# Side-chain choices in a nanobody against a DUF5615 protein

The target is a bacterial DUF5615 domain-containing protein, and the sequence shown may be just one domain of it.

Target sequence: MKFLIDVNASRSLGNWLVNKGYDIAYVSDVNPQMKDETILEWAIREQRVIVTTDNDFEQMIWQQQKSHCGILRLENLPRRERELLLEDVLQYHTQDLLEGKIVIALRNKFRVRNRFD

Starting nanobody (VHH): EVQLVESGGGLVQPGGSLTLSCAASGSLQSFGMVAWYRQAPGKKRELVAGIVFADYTNYMDSVKGRFTISRDNAKNSVYLQMNSLRAEDTAVYYCAASRRIGSWGGLDYWGQGTLVTVSS

In silico complex, binder last:
């Protein structure tokens, strides 16, 4: 599975995924001010799950009927708590992300939406 | 295998203009990143300007407002319009490209370079 780390999701989370053996790209390595439409085009081209902390991609996909290869939204928690949350996502929701679903990971719960919600 | 060939370098006075061209031997549309780099004598190669897909451009601070990068996929070409040239712009300029989008330091294909000299 491949990930694209949005600027708001922090580089340390991406580095954690690299240490687990995942293929990671960082938006910040190319343009920290990259527009969401361009980030989505990048993710589609390279078949990457977008990792983000806000709902801008969900709103764009819903409003504009855009395709995507999966979205993981993490609650904006302290770094250690986000790493634990990401461990739980990988253990329990990897198949949802592989199917191109939207996974919203919060401190104590998950919401899973179909790729077109 | 893709080849990149630069042209348009030369000698120009300060304040002058040049257009650099880069011809690709294969389809340029397949590249997610295209860029111009430069290397002055005794200095590290540095990104001058780059394009991700069609709409994002990145410029080094010292060339913003003076240089414009563009691509023409139909002609398989990348251009660098250089205006208001300064002595510190003297360098060998390289065209580079990658099919994958990644960091600007990791592009896969490089041209041989074209020399730009800005001198009185």
């Amino acid at each position: 599975m491949k990930f694209l780390i949005d600027v708001n999701a922090s580089r340390s989370l991406g580095n954690w995924l690299v240490n687990k053996g995942y293929d990671i790209a960082y938006v910040s390595d190319v343009n920290p001010q990259m527009k969401d439409e361009t980030i989505l085009e990048w993710a589609i081209r390279e078949q990457r799950v977008i990792v983000t902390t806000d709902n801008d991609f969900e709103q764009m996909i819903w409003q504009q009927q855009k395709s995507h290869c999966g979205i993981l939204r993490l609650e904006n928690l302290p770094r250690r708590e986000r790493e634990l949350l990401l461990e739980d996502v990988l253990q329990y929701h990897t198949q949802d992300l592989l199917e191109g679903k939207i996974v919203i990971a919060l401190r104590n719960k998950f919401r899973v939406r179909n790729r077109f919600d | 295998e893709v080849q990149l060939v630069e042209s348009g370098g030369g000698l120009v006075q300060p304040g002058g203009s040049l257009t650099l061209s880069c011809a690709a031997s294969g389809s340029l549309q397949s590249f997610g990143m295209v860029a111009w780099y430069r290397q002055a004598p005794g200095k590290k190669r540095e990104l001058v300007a780059g394009i991700v897909f069609a709409d994002y451009t990145n410029y080094m601070d010292s060339v913003k407002g003076r240089f414009t990068i563009s691509r023409d996929n139909a002609k398989n070409s990348v251009y660098l319009q250089m205006n208001s040239l300064r002595a510190e712009d003297t360098a060998v300029y390289y065209c580079a490209a990658s099919r994958r989008i990644g960091s600007w330091g990791g592009l896969d294909y490089w041209g041989q370079g074209t020399l730009v000299t800005v001198s009185s």

Numbering is sequential along each chain and follows no antibody scheme. The site is largely helical: target D29, V30, T38, E41, W42, R45 and E46 lie in helices, I24 in a strand, and D23, N31, M34 and R48 in loops.

In the starting binder, V52 and Y56 of CDR2 rest on target V30, while F53 lies against target E41, W42 and R45. From CDR3, I101 meets target W42 and E46, and W104 meets target V30. Every substitution below is made in the binder. All structures and effects are model-based predictions, untested by experiment.

## 1. G to W at position 32

G32, in CDR1, has no steady contact with the target. The binder with W here is predicted to be a far weaker hit than the starting design, which is kept. The variant has no reliable bound arrangement. Perhaps the loop needs glycine's flexibility or lacks room for an indole ring.

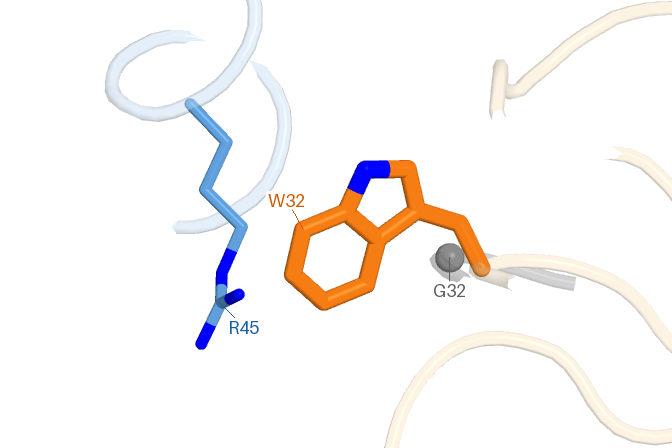
G to W at position 32 is shown with target R45, with the old residue in gray, the new one in orange and the target in blue. Only one of the repeated predictions is pictured each time, with dashes for its possible hydrogen bonds; some don't hold up in repeat predictions, and the text doesn't count them.

## 2. W to K at position 104

W104, in CDR3, lies against target V30 and hydrogen bonds to its backbone. What is modeled here is lysine in its place, and it appears to impair binding severely, so the starting design stays. The variant cannot be placed on the target with confidence. A flexible, charged chain is probably a poor cover for nonpolar valine.

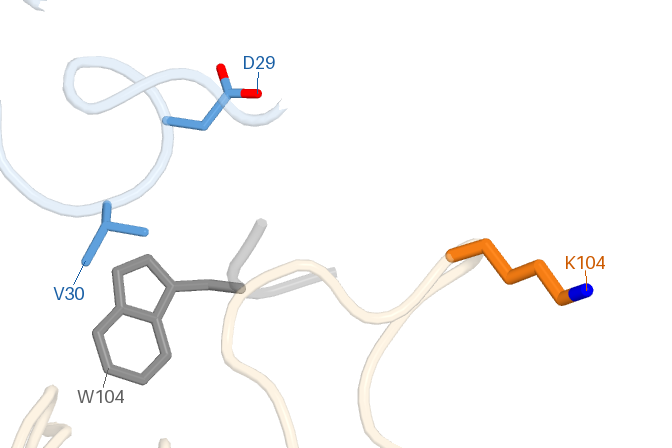
W to K at position 104 is overlaid on the earlier design's pose, beside target D29 and V30.

## 3. W to E at position 104

Glutamate now replaces the same tryptophan on target V30. The substitution seems to diminish predicted affinity greatly, and W104 is kept. Again no dependable complex emerges. Since both charges fare badly, the likelier cause is the loss of an uncharged aromatic ring.

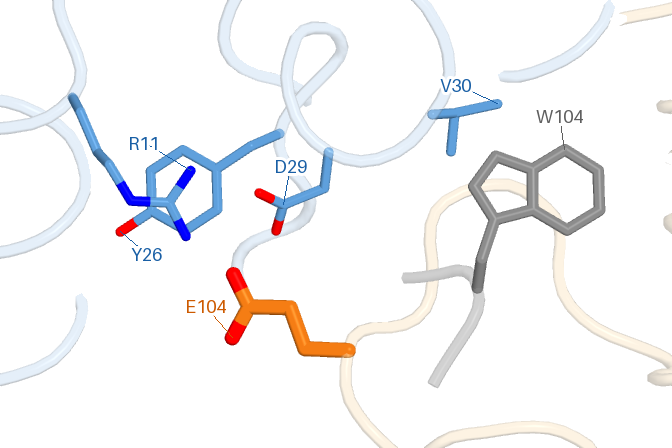
W to E at position 104 is overlaid on the earlier design's pose, with target R11, Y26, D29 and V30.

## 4. Y to D at position 56

Y56, in CDR2, also rests on target V30. The predicted effect of aspartate on binding is favorable, and this variant becomes the best design so far.

D56 hydrogen bonds to target N31 and the backbone of K35, and sits against M34 and T38. Binder V52 moves from target V30 to M34 and T38, and binder D55 gains a salt bridge to target K35. A short hydrogen-bond acceptor probably suits the polar groups here better than a bulky ring does.

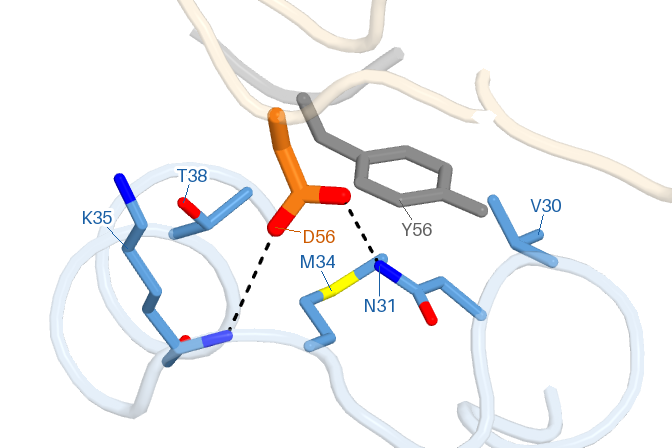
Y to D at position 56 is shown with target V30, N31, M34, K35 and T38.

## 5. F to N at position 53

F53, in CDR2, now lies across target T38, E41, W42 and R45. The binder with asparagine is a weaker predicted hit than the best design so far and is set aside.

N53 only grazes those residues. Binder V52 also loses target T38, binder D56 loses target M34, and the salt bridge from binder D55 disappears. A small amide probably cannot supply the nonpolar surface that this patch favors.

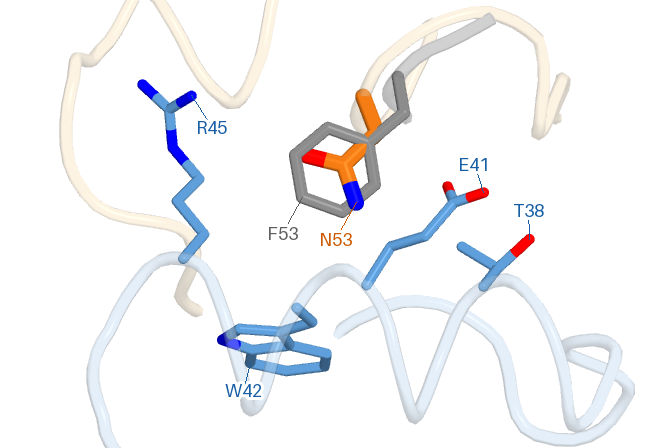
F to N at position 53 is shown with target T38, E41, W42 and R45.

## 6. F to T at position 31 and D to F at position 55

F31, in CDR1, brushes target R45, and D55, in CDR2, forms the salt bridge to target K35. Modeled together, the substitutions appear to impair binding, and neither is kept.

T31 remains at the fringe of target R45, F55 only skims target E41, and binder V52 leaves target M34. Losing the charge pair may contribute, but the two substitutions cannot be judged separately.

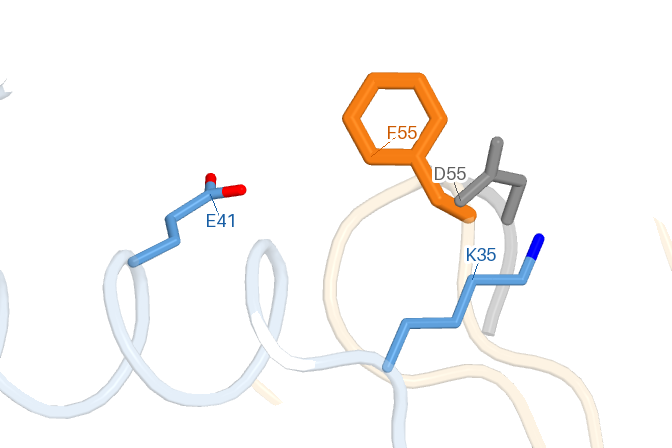
D to F at position 55 is shown with target K35 and E41.

## 7. D to T at position 56 and S to Y at position 103

D56 hydrogen bonds to target N31 and the K35 backbone and touches M34 and T38, while S103, in CDR3, grazes target D29 and V30. The pair seems to diminish computed affinity and is dropped.

T56 rests against target N31 and M34 and hydrogen bonds to T38, while Y103 hardly reaches target D29. Binder D55 and N58 gain hydrogen bonds to target T38 and N31, respectively, and binder V52 loses target T38. The new bonds may not compensate for the missing carboxylate, though the tyrosine could also be responsible.

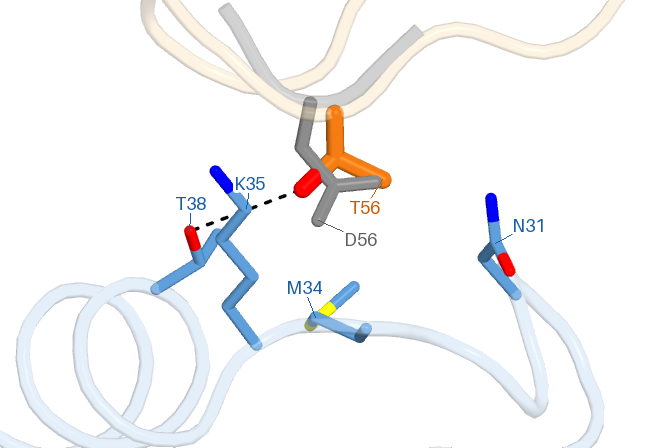
D to T at position 56 is shown with target N31, M34, K35 and T38.

## 8. R to E at position 99 and W to Y at position 104

In CDR3, R99 lightly touches target R45, and W104 has its packing and hydrogen bond at target V30. The combined effect on binding is predicted to be favorable, and both substitutions join D56 in the best design so far.

E99 only brushes target R45 and E46, as Y104 does target D29 and V30. Binder D56 gains packing against target N31, but binder V52 loses target M34 and T38, and binder D55 loses its salt bridge. These contacts do not readily explain the gain. Removing a positive charge near target R45 may help while tyrosine preserves an aromatic ring, but neither substitution is tested alone.

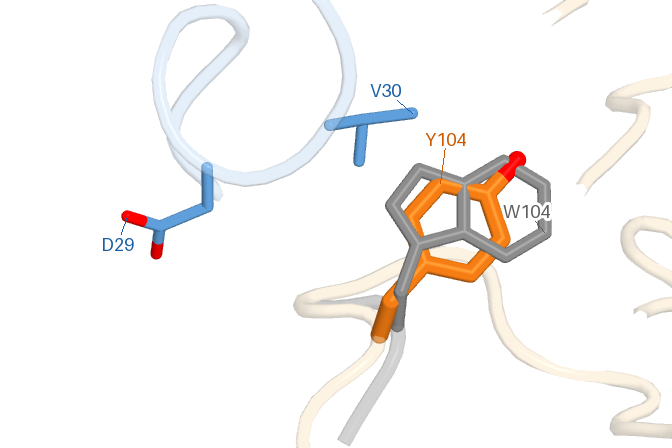
W to Y at position 104 is shown with target D29 and V30.

## 9. D to E at position 56

D56 now hydrogen bonds to target N31 and lies against N31 and M34. The binder with glutamate is predicted to be a weaker hit than the best design so far, so aspartate stays.

E56 hydrogen bonds to target N31 and T38 and touches M34 and T38, and binder D55 regains its salt bridge to target K35. The contacts look good and leave the decline unexplained, although the longer chain may cost more to hold in place.

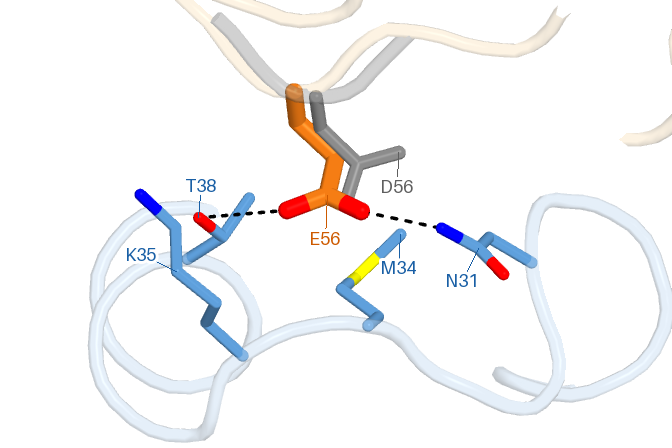
D to E at position 56 is shown with target N31, M34, K35 and T38.

## 10. F to L at position 53

F53 covers target T38, E41, W42 and R45. What is modeled in this case is leucine, and it appears to enhance binding. L53 is carried forward in the best design so far.

Leucine confines its packing to target E41 and W42, and binder V52 returns to target V30. Taken with the asparagine variant, this suggests that the position needs nonpolar bulk but no ring. The smaller leucine may let CDR2 settle more comfortably.

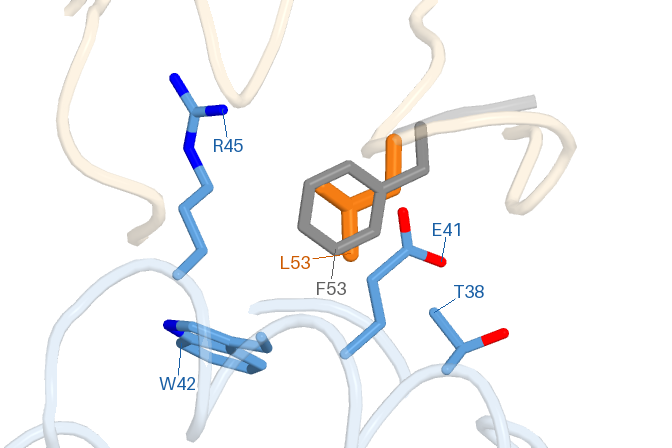
F to L at position 53 is shown with target T38, E41, W42 and R45.

## 11. V to I at position 52

V52, in CDR2, sits against target V30. Isoleucine seems to diminish predicted affinity, so valine is retained. I52 touches the same target residue, and the contacts offer no explanation. There may simply be little room for the extra carbon.

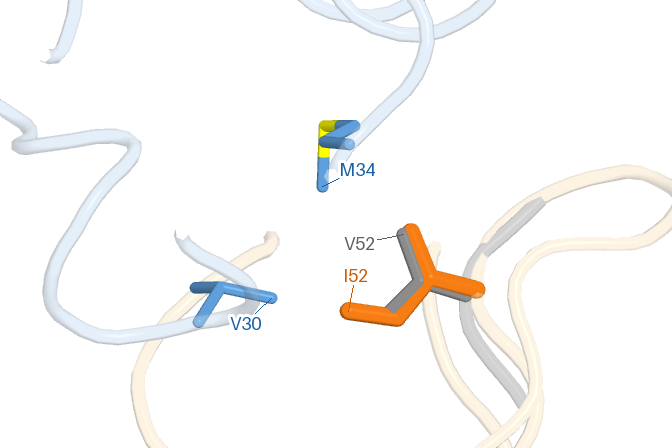
V to I at position 52 is shown with target V30 and M34.

## 12. D to F at position 56

Phenylalanine replaces the aspartate that hydrogen bonds to target N31 and touches M34. Its computed effect on binding is unfavorable, and D56 stays.

F56 lies on target N31, M34 and T38 without a hydrogen bond. Binder V52 loses target V30, and binder Q29 loses a backbone hydrogen bond with target R45. The ring cannot replace aspartate's polar interaction, and its bulk may shift the binder.

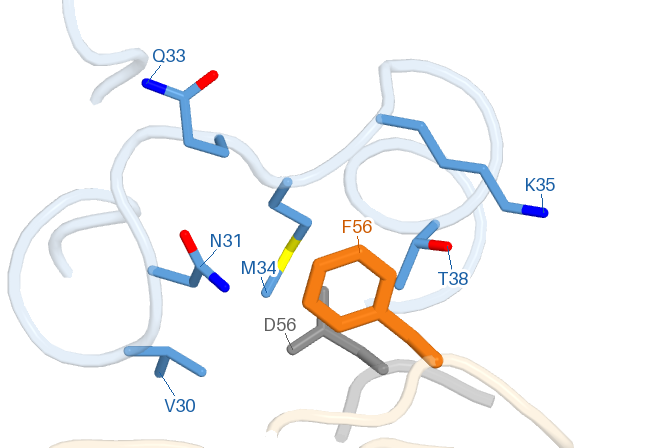
D to F at position 56 is shown with target V30, N31, Q33, M34, K35 and T38.

## 13. F to D at position 31 and R to H at position 100

F31 grazes target R45. R100, in CDR3, forms a salt bridge with target D23, though it is also near the like charge of target R48. The binder with both substitutions is a far weaker predicted hit than the best design so far, and neither is kept.

D31 lies against target R45 and forms a salt bridge with it, whereas H100 merely skims target E46. Binder Q29 loses its bond to target R45, and binder D56 trades packing on target N31 for T38. Losing the bridge to target D23 is a plausible cause, but D31 may share the responsibility.

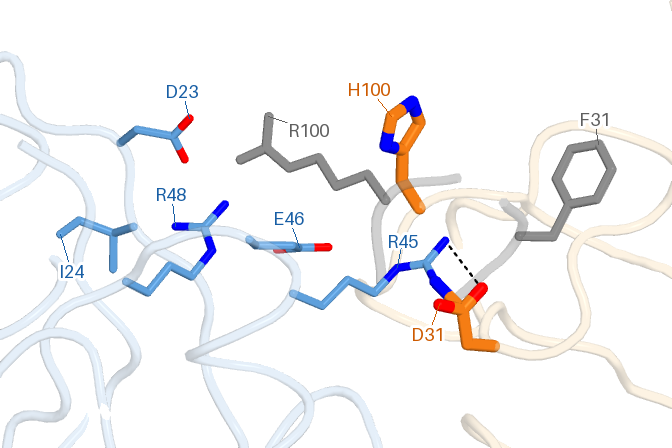
F to D at position 31 and R to H at position 100 are shown with target D23, I24, R45, E46 and R48.

## 14. F to L at position 31

Here F31, at the edge of target R45, changes alone. Leucine appears to leave modeled binding about the same, and F31 is retained. L31 makes equally slight contact with that arginine, suggesting that the ring itself contributes little.

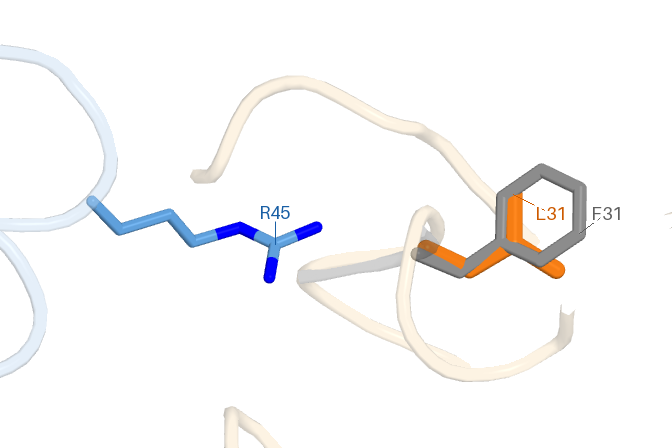
F to L at position 31 is shown with target R45.

## 15. I to N at position 101

I101, in CDR3, rests on target W42 and hydrogen bonds through its backbone to target E46. Asparagine seems to diminish predicted affinity sharply, so isoleucine stays. No convincing bound structure is obtained. As at position 53, a polar amide is probably a poor substitute for a hydrocarbon chain against this tryptophan.

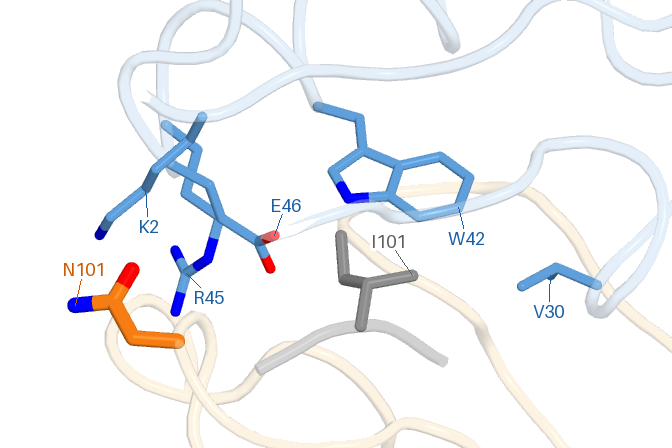
I to N at position 101 is overlaid on the earlier design's pose, with target K2, V30, W42, R45 and E46.

## 16. Q to E at position 29

Binder Q29, in CDR1, makes a backbone hydrogen bond with target R45. The predicted effect of glutamate on binding is essentially null, and Q29 remains. E29 keeps the bond, presumably because a main-chain contact depends little on side-chain charge.

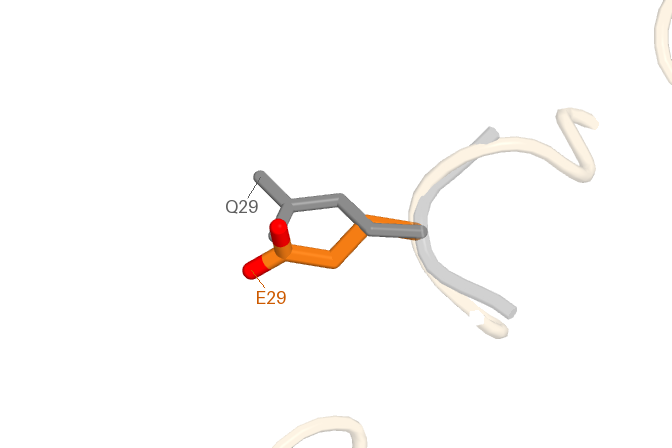
Q to E at position 29 is shown, with no target residue close enough to be drawn.

## 17. Q to S at position 29

Serine shortens the same residue, whose backbone bonds to target R45. This binder is predicted to be a comparable hit to the best design so far, which is unchanged. The bond persists, so side-chain length also seems to matter little here.

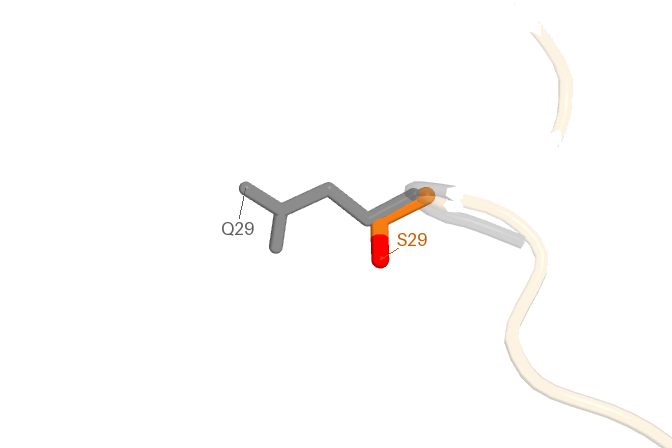
Q to S at position 29 is shown, with no target residue near enough to appear.

## 18. D to Q at position 56

D56 touches target N31 and M34 and hydrogen bonds to the former. What is modeled is a longer, neutral glutamine, and it appears to impair binding, so it is not adopted.

Q56 lies against target M34 and T38 without bonding to N31, while binder N58 gains hydrogen bonds to target N31 and the V30 backbone. Together with the other variants at this position, this suggests that both short reach and a carboxylate matter.

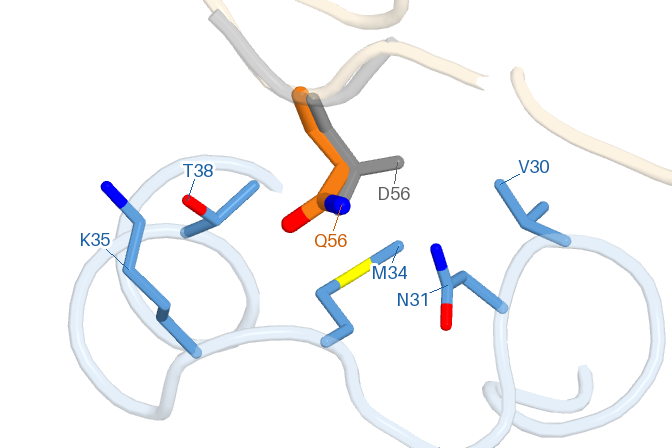
D to Q at position 56 is shown with target V30, N31, M34, K35 and T38.

## The overall design and the target's preferences

The best design overall carries F to L at position 53, Y to D at position 56, R to E at position 99 and W to Y at position 104. It is predicted to bind far better than the start, and its interface is modeled with confidence.

Final sequence: EVQLVESGGGLVQPGGSLTLSCAASGSLQSFGMVAWYRQAPGKKRELVAGIVLADDTNYMDSVKGRFTISRDNAKNSVYLQMNSLRAEDTAVYYCAASERIGSYGGLDYWGQGTLVTVSS

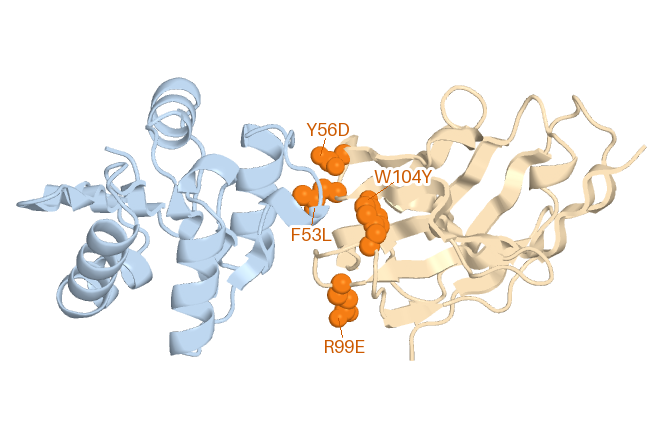
The whole final complex is shown with the target in pale blue, the binder in pale orange and the side chains that differ from the start as orange spheres.

The predictions favor a nonpolar center of moderate-sized binder side chains: V52 on target V30, L53 on target E41 and W42, and I101 on target W42, with its backbone bonded to target E46. Around this center they favor a short aspartate at position 56, hydrogen bonded to target N31. Arginine at position 100, paired with target D23, looks worth keeping, although it is never changed alone. Glutamate at 99 and tyrosine at 104 are favored as a pair.

Binder Q29, S30 and E99 hold target R45 through backbone hydrogen bonds. Position 29 tolerates glutamate or serine, and nearby position 31 tolerates leucine.

The predictions argue against asparagine at 53 or 101, either charge at 104, tryptophan at 32, isoleucine at 52, and longer or aromatic side chains at 56. They also suggest caution about adding polar contacts for their own sake, since several variants gain hydrogen bonds or salt bridges and are still expected to bind less well.